Engineer: The target is a methyltransferase domain-containing protein from the Terrabacteria group, perhaps one domain of it. The site is awkward: an alanine-rich helix offers little for a side chain to grip, while a few acids and an arginine nearby reward the right charge and punish the wrong one. How does a nanobody hold on to both kinds of surface?

Target sequence: MARNRWAVRLLDVGPADRVVEFGCGPGVAVAALAARTTRGLVVGVDHSPVMIRQAGRRNRAAIRAGRVRLVQAPVQHLTLDDVPFDAALAVNTVGMWPEPATRLRDLGPLLRPGGRIAVVSQPRCAGATAATSAAAAAELAALLTDAGFDNLRTEFLDLDPPAACVIGYLPTRRPGREEAAAGPEPRRAARPDGSDPQ

Starting nanobody, our first template: QVQLVESGGGLVQAGGSLRLSCAASGFTSSIVVMRWYRQAPGKEREWVAAILVRSGRIYYADSVKGRFTISRDNAKNTVYLQMNSLKPEDTAVYYCNVMALGPNANTQDYWGQGTQVTVSA

Predicted complex (target, then binder):
């Protein structure tokens, strides 16, 4: 609950925004997003029919108003009718996806150029600490980078263990995928620890 | 001082194999991700393979999946790239990349100097 409200705030959605949640579960974050996107659209995606049914009950009024749609589907080869989206949210789900970097890259076209994604992880395994959460956040940042997102920002919520949110953006202009850099430049390879990248 | 030393590059016939290694030393913070990138003449650098240290998750670019295998020596900070069924299109300078936790849990990337792989027809 606090985690979902915090993540929705960090995504910074506006009243007309079109937003998708991957792995929406029982629709708690969908409801929070819909409360902010009063003139927009929230699409919740989950592969579980049980979760879609629960999300439907939670969001019944917004669904009837046409502000929420639910889609039972896996993230593999996902297509949606309501593209493009301004923003995406994924809470405690990306780390469980098969081939998560590929899935994130394939989902990027659902977002408009300059669109954003917030990916949240809170490790709940036995013995999880703040260091566990920091490592999980770093792994999400690597996945987002490898999927083509840039301008990454990491935030933590002080829970036990902390929840991490990594926010990334699609480039506002893709002036040729043929010219696009494949990540950090070679001329940074000689830099010592702590140097600014070029 | 942090150092990344790649080795194992060279000239090989199409259909052949090479094994790259990258020895990472001098890290005082936790290594989180170890990766390989490549850059072909006249092309942009592209990501090839990654291993996530905490989770053990491994993932590949589509162009190399099924032919290349990334692995890590748990006792050493060394990452390997086994390249099988090599094609002329795999000709590139291959770069090791290591992501480590920096201050305030932000990440820092480190790069090797690269090793040349040339696959002749």
């Amino acid at each position: 609950m606090a985690r979902n409200r915090w993540a929705v705030r960090l995504l910074d959605v506006g009243p007309a925004d079109r937003v998708v949640e991957f792995g929406c579960g029982p629709g708690v974050a969908v409801a929070a997003l819909a409360a902010r996107t009063t003139r927009g659209l929230v699409v919740g995606v989950d592969h579980s029919p049980v979760m879609i049914r629960q999300a439907g009950r939670r969001n019944r009024a917004a669904i009837r108003a046409g502000r929420v749609r639910l889609v039972q589907a896996p993230v593999q080869h996902l297509t949606l009718d309501d593209v493009p989206f301004d923003a995406a949210l994924a809470v405690n789900t990306v780390g469980m996806w098969p081939e998560p970097a590929t899935r994130l890259r394939d989902l990027g076209p659902l977002l408009r150029p300059g669109g954003r994604i917030a990916v949240v992880s809170q490790p709940r395994c036995a013995g999880a600490t703040a260091a566990t959460s920091a490592a999980a956040a770093a792994e999400l940042a690597a996945l987002l980078t490898d999927a083509g997102f840039d301008n990454l920002r990491t935030e933590f919520l002080d829970l036990d263990p902390p929840a991490a949110c990594v926010i990334g953006y699609l480039p506002t202009r893709r002036p040729g995928r043929e010219e696009a850099a494949a990540g950090p430049e070679p001329r940074r390879a000689a830099r010592p620890d702590g140097s600014d990248p070029q | 001082q942090v150092q990344l030393v790649e080795s194992g590059g060279g000239l090989v016939q199409a259909g052949g194999s090479l094994r790259l290694s990258c020895a990472a030393s001098g890290f005082t913070s936790s290594i989180v991700v170890m990766r390989w990138y490549r850059q072909a003449p006249g092309k942009e650098r592209e990501w090839v393979a990654a291993i996530l240290v905490r989770s053990g998750r491994i993932y590949y670019a589509d162009s190399v999946k099924g032919r290349f295998t990334i692995s890590r020596d748990n006792a050493k900070n060394t990452v390997y790239l086994q390249m099988n069924s090599l094609k002329p299109e795999d000709t590139a300078v291959y770069y090791c990349n290591v992501m480590a936790l920096g201050p305030n849990a932000n990440t820092q990337d480190y790069w090797g100097q690269g090793t040349q792989v040339t696959v002749s027809a």

Analyst: The starting loops divide the work. In CDR1, Val32 and Val33 lie along the target helix, and Arg35 forms a salt bridge with target Asp146. CDR2 reaches target Glu139 through Arg54 and Ser55, and Tyr59 sits by target Ala101, Leu143 and Asp146. In CDR3, Met99 and Leu101 cover target alanines. Structures and binding effects here are all computed, none measured. Numbering runs sequentially along each chain, not by an antibody scheme.

Engineer: The first step is in CDR3: Leu101→Phe. Does an aromatic ring suit the alanine surface?

Analyst: This substitution is predicted to weaken binding, so the template stays. Leu101 touches target Ala134. With Phe101 the model gives no pose reliable enough to read contacts from, so they can't explain the loss. The ring's extra bulk may be hard to fit.

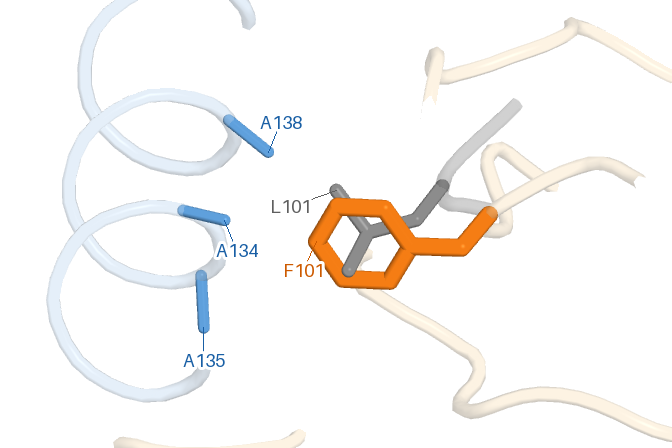
Leu101→Phe in close-up, with the old side chain in gray, the new one in orange and target residues Ala134, Ala135 and Ala138 in blue. Dashes in these pictures mark polar contacts in a single prediction; some don't hold up in repeat predictions, and the text doesn't count them.

Engineer: Next, in CDR2, Arg57→His. What does a shorter, less strongly basic side chain do there?

Analyst: It is predicted to strengthen binding, and His57 enters the template. Arg57's side chain hydrogen-bonds to the backbone of target Gly95 and Trp97 and rests against Pro100. His57 keeps the Gly95 bond and the Pro100 contact but loses Trp97. The pose shifts too, costing Arg54 its contact with target Glu139 and Met99 its contact with Ala142. On contacts alone this looks like a loss, so they don't explain the gain. Perhaps a smaller ring simply sits more easily against proline.

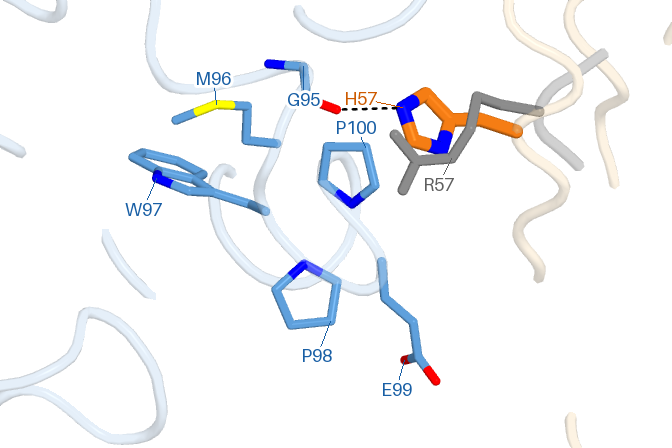
Close-up of Arg57→His with target residues Gly95, Met96, Trp97, Pro98, Glu99 and Pro100.

Engineer: On that template, Arg54→Met, also in CDR2. This removes a positive charge near target Glu139.

Analyst: Binding is predicted to strengthen again, and Met54 joins His57 in the template. In the shifted pose, Arg54 lies against target Thr132, and its backbone hydrogen-bonds to Glu139. Met54 keeps that backbone bond while its side chain settles against target Ala135, Ala136 and Glu139. Arg35 also picks up contact with Ala142 as the pose moves. A likely reason is that a nonpolar side chain suits the alanines better than a charged one.

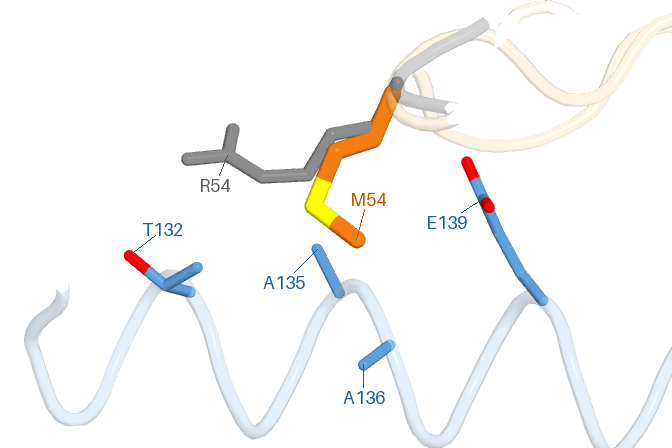
Close-up of Arg54→Met with target residues Thr132, Ala135, Ala136 and Glu139.

Engineer: Same position, Met54→Gly. How much does the side chain itself matter?

Analyst: Enough that removing it is predicted to weaken binding; Met54 stays. Gly54 still makes the backbone hydrogen bond to target Glu139, but nothing is left to cover Ala135 and Ala136. The neighboring Val53 also loses its own backbone bond to Glu139. The missing nonpolar surface probably accounts for part of the loss.

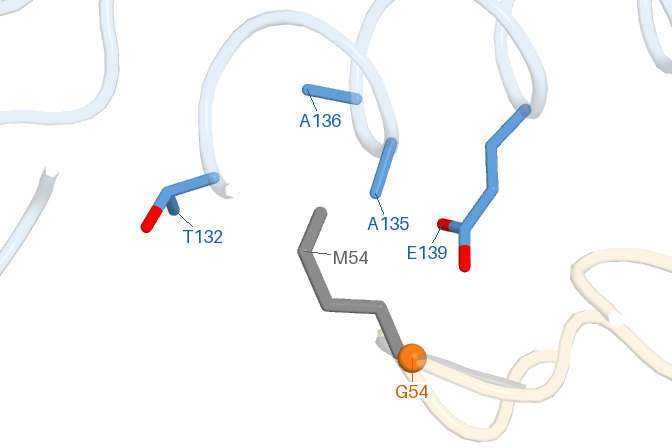
Close-up of Met54→Gly with target residues Thr132, Ala135, Ala136 and Glu139.

Engineer: Leu101→Phe comes up again, now with His57 and Met54 in place. Does the new background change the answer?

Analyst: No, the prediction is still weaker binding, and Leu101 remains. This time the pose can be read. Leu101 touches target Ala134 and Ala135, and Phe101 adds Ala138. Elsewhere, though, Arg35 loses Ala142 and Ala105 loses target Phe156, while Val32 trades Ala135 for Glu139. The larger ring seems to gain its own contact at the expense of its neighbors'.

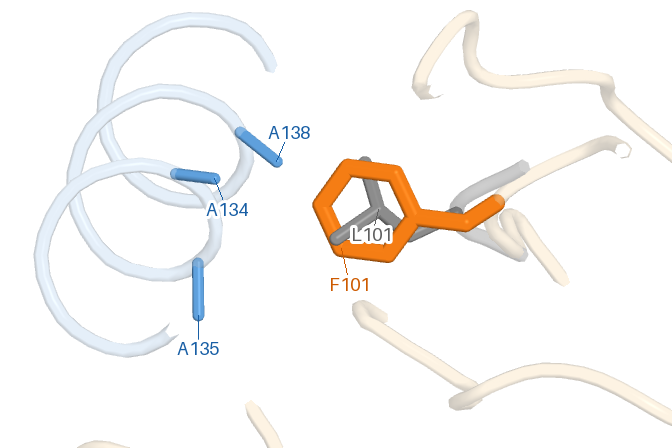
Close-up of Leu101→Phe, the old binder laid onto the new pose, with target residues Ala134, Ala135 and Ala138.

Engineer: Back to CDR2 for Leu52→Thr, a smaller and more polar side chain.

Analyst: Binding is predicted to weaken, and the template is unchanged. Leu52 spans target Glu139 and Leu143; Thr52 keeps only Glu139. The shift also costs Arg35 its Ala142 contact and Val53 its backbone bond to Glu139. Thr is probably too short and too polar to replace Leu beside a target leucine.

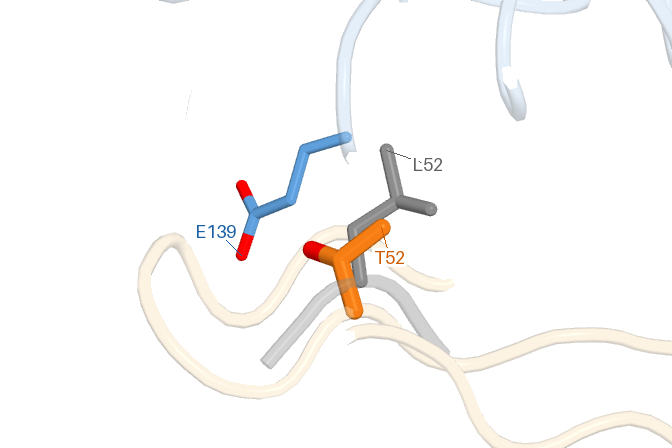
Close-up of Leu52→Thr, the old binder laid onto the new pose, with target residue Glu139.

Engineer: Tyr59→Arg, at the end of CDR2. Target Asp146 is close by, so could a positive charge pay off?

Analyst: The model says no: binding is predicted to weaken greatly, and Tyr59 stays. Tyr59 touches target Ala101, Leu143 and Asp146 and hydrogen-bonds to Asp146. Arg59 keeps only Ala101 and ends up near target Arg105. Val33 and Arg35 also lose Ala142. Repulsion between the two arginines is a plausible contributor.

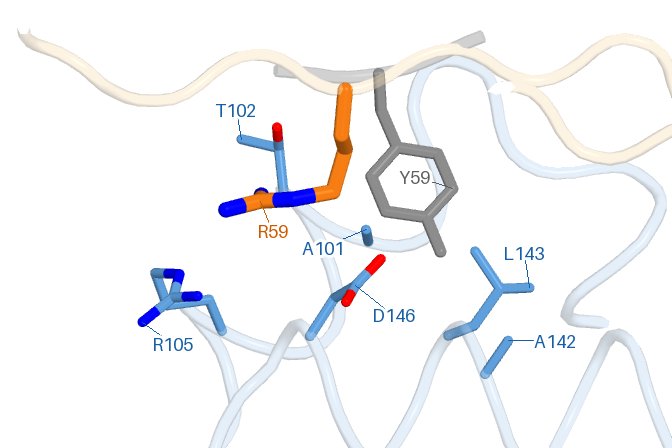
Close-up of Tyr59→Arg with target residues Ala101, Thr102, Arg105, Ala142, Leu143 and Asp146.

Engineer: Ala50→Arg, at the start of CDR2, also near target Asp146.

Analyst: This one is predicted to weaken binding greatly, so Ala50 is kept. Ala50 makes only marginal contact with Asp146. The Arg50 variant has no dependable pose, so whether it ever reaches the acid is unknown. The likeliest problem is size, with a long side chain placed where a methyl group sat.

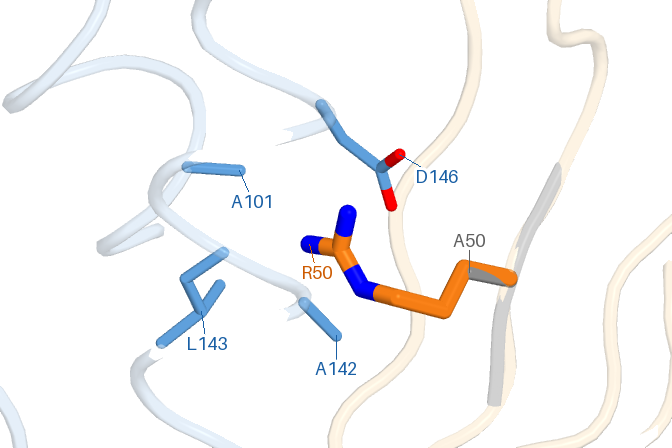
Close-up of Ala50→Arg, the variant laid onto the earlier design's pose, with target residues Ala101, Ala142, Leu143 and Asp146.

Engineer: Arg35→Asn in CDR1 swaps a charged side chain for a short neutral one.

Analyst: A large predicted weakening follows, and Arg35 remains. It forms the salt bridge with target Asp146 and also touches Ala142. Asn35 has neither contact, only a faint one with target Ala131 in a quite different pose. Without a positive charge, Asn cannot form that salt bridge, which may be what holds the original pose.

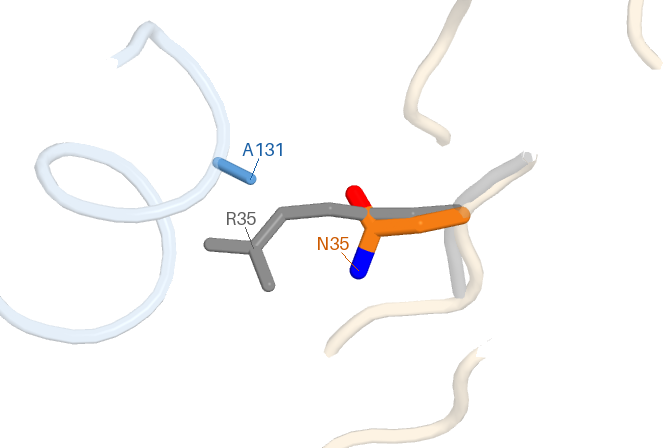
Close-up of Arg35→Asn, the old binder laid onto the new pose, with target residue Ala131.

Engineer: Val33→Met, also in CDR1, stays nonpolar but gets longer.

Analyst: It is predicted to weaken binding greatly, and the template holds. Val33 rests against target Ala142. Met33 yields no trustworthy pose, so the contacts leave the cause open, though the added length may not fit.

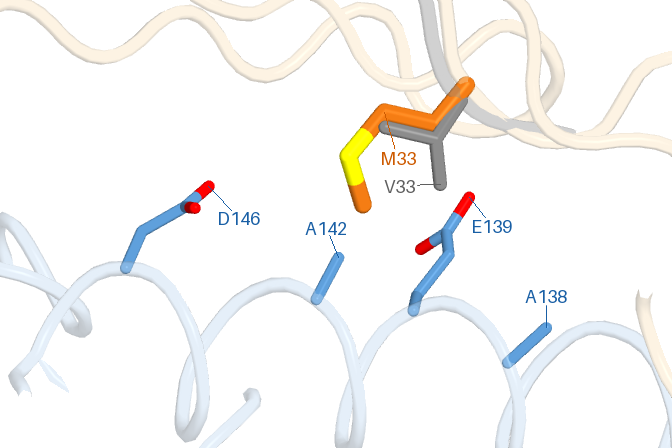
Close-up of Val33→Met, the variant laid onto the earlier design's pose, with target residues Ala138, Glu139, Ala142 and Asp146.

Engineer: Leu52→Ile keeps both size and greasiness. Is that gentler than Thr?

Analyst: Surprisingly, no. The predicted weakening is large, and Leu52 stays. Its contacts are with target Glu139 and Leu143, but Ile52 has no confident placement to compare. Since the two side chains differ only in branching, shape may matter here, but the contacts can't confirm it.

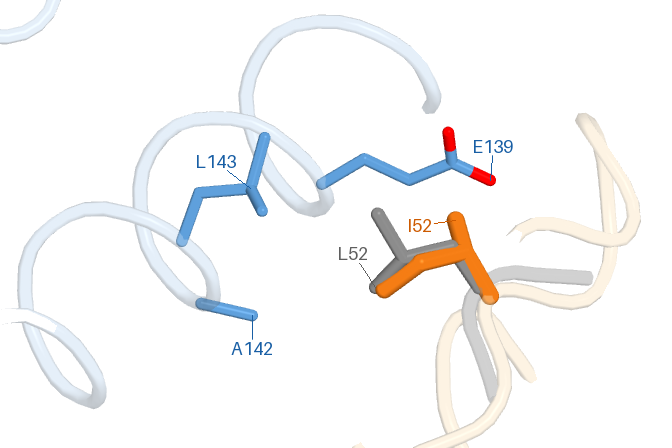
Close-up of Leu52→Ile, the variant laid onto the earlier design's pose, with target residues Glu139, Ala142 and Leu143.

Engineer: Tyr59→Leu keeps a nonpolar side chain but drops the ring and hydroxyl.

Analyst: Binding is again predicted to weaken greatly, and Tyr59 is retained. Leu59 still touches target Leu143 and Asp146, but the Ala101 contact and the hydrogen bond to Asp146 are gone. Nearby, Asp62 loses its salt bridge with target Arg105, and Arg35 loses Ala142. Leu has no polar group to replace the hydroxyl, so nonpolar contact alone seems insufficient.

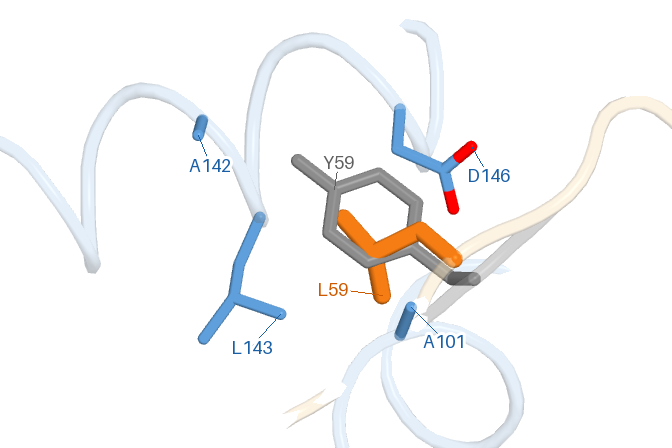
Close-up of Tyr59→Leu, the old binder laid onto the new pose, with target residues Ala101, Ala142, Leu143 and Asp146.

Engineer: Ser55→Thr in CDR2 adds one methyl group and keeps the hydroxyl.

Analyst: Even that is predicted to weaken binding, so Ser55 stays. Both residues hydrogen-bond to target Glu139 through backbone and side chain, and Thr55 even adds contact with it. The contacts therefore don't explain the loss; slight crowding from the methyl is one possibility.

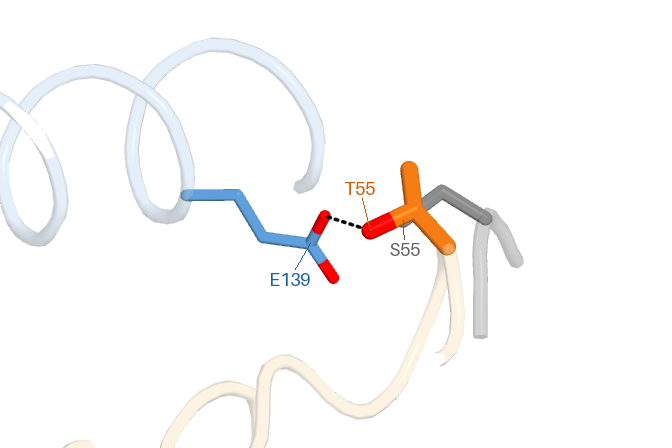
Close-up of Ser55→Thr with target residue Glu139.

Engineer: Tyr59→Glu puts a negative charge at the end of CDR2.

Analyst: The predicted weakening is large, and the template keeps Tyr59. Glu59 does find partners: it hydrogen-bonds to target Thr102 and to the backbone of Ala101 and Thr102. But it gives up Leu143 and Asp146 and sits against target Glu99, another acid. Arg35 also loses Ala142. Like charges close together may offset the new bonds.

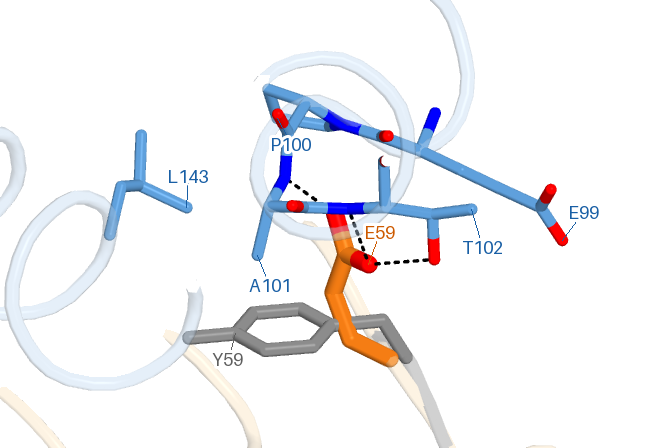
Close-up of Tyr59→Glu, the old binder laid onto the new pose, with target residues Glu99, Pro100, Ala101, Thr102 and Leu143.

Engineer: Ser55→Arg offers target Glu139 a full positive charge.

Analyst: Binding is predicted to weaken, and Ser55 remains. Arg55 does form a salt bridge with Glu139 and keeps the backbone bond, and Lys65 gains a salt bridge with target Glu99. These contacts look favorable, so they don't account for the result. Holding a long, flexible side chain in place may cost more than it returns.

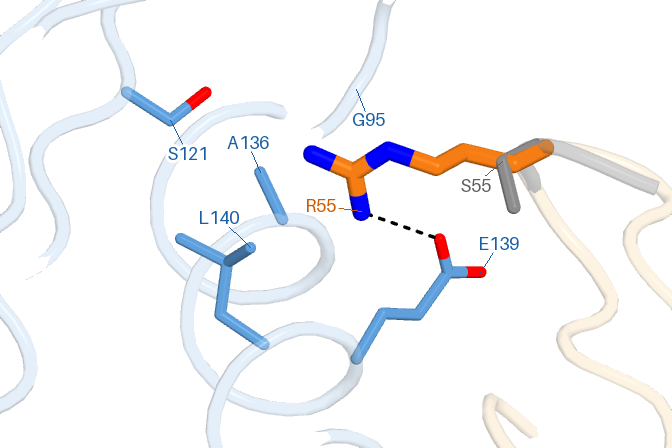
Close-up of Ser55→Arg, the old binder laid onto the new pose, with target residues Gly95, Ser121, Ala136, Glu139 and Leu140.

Engineer: Where does that leave the design?

Analyst: The best design carries two substitutions, Arg57→His and Arg54→Met, and is predicted to bind far more strongly than the start. Whether it truly binds is unknown.

Final design: QVQLVESGGGLVQAGGSLRLSCAASGFTSSIVVMRWYRQAPGKEREWVAAILVMSGHIYYADSVKGRFTISRDNAKNTVYLQMNSLKPEDTAVYYCNVMALGPNANTQDYWGQGTQVTVSA

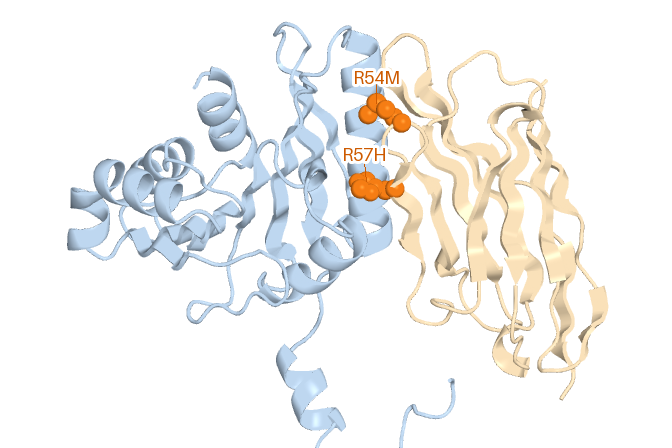
The whole final complex, target in pale blue and binder in pale orange, with the side chains that differ from the start as orange spheres.

Engineer: So what does this target want from a binder?

Analyst: The predictions favor nonpolar side chains of fitting shape on the alanine-rich helix: Met54 over Arg or Gly, Leu101 over Phe, Leu52 over Thr or Ile, and Val33 over Met. Around target Asp146, they favor Arg35 for its salt bridge and Tyr59 for combining a ring with a hydrogen bond; Arg, Leu and Glu all do much worse at 59. Position 50 is best left small. Facing target Glu139, compact Ser55 is preferred to Thr or Arg, though the contacts don't say why. His57 beats Arg beside target Pro100, for equally unclear reasons.

What to avoid is extra bulk where the fit is already close, and charge added merely because an opposite charge is nearby. Arg50, Arg59 and Arg55 all had an acid within reach in principle, and none is predicted to help.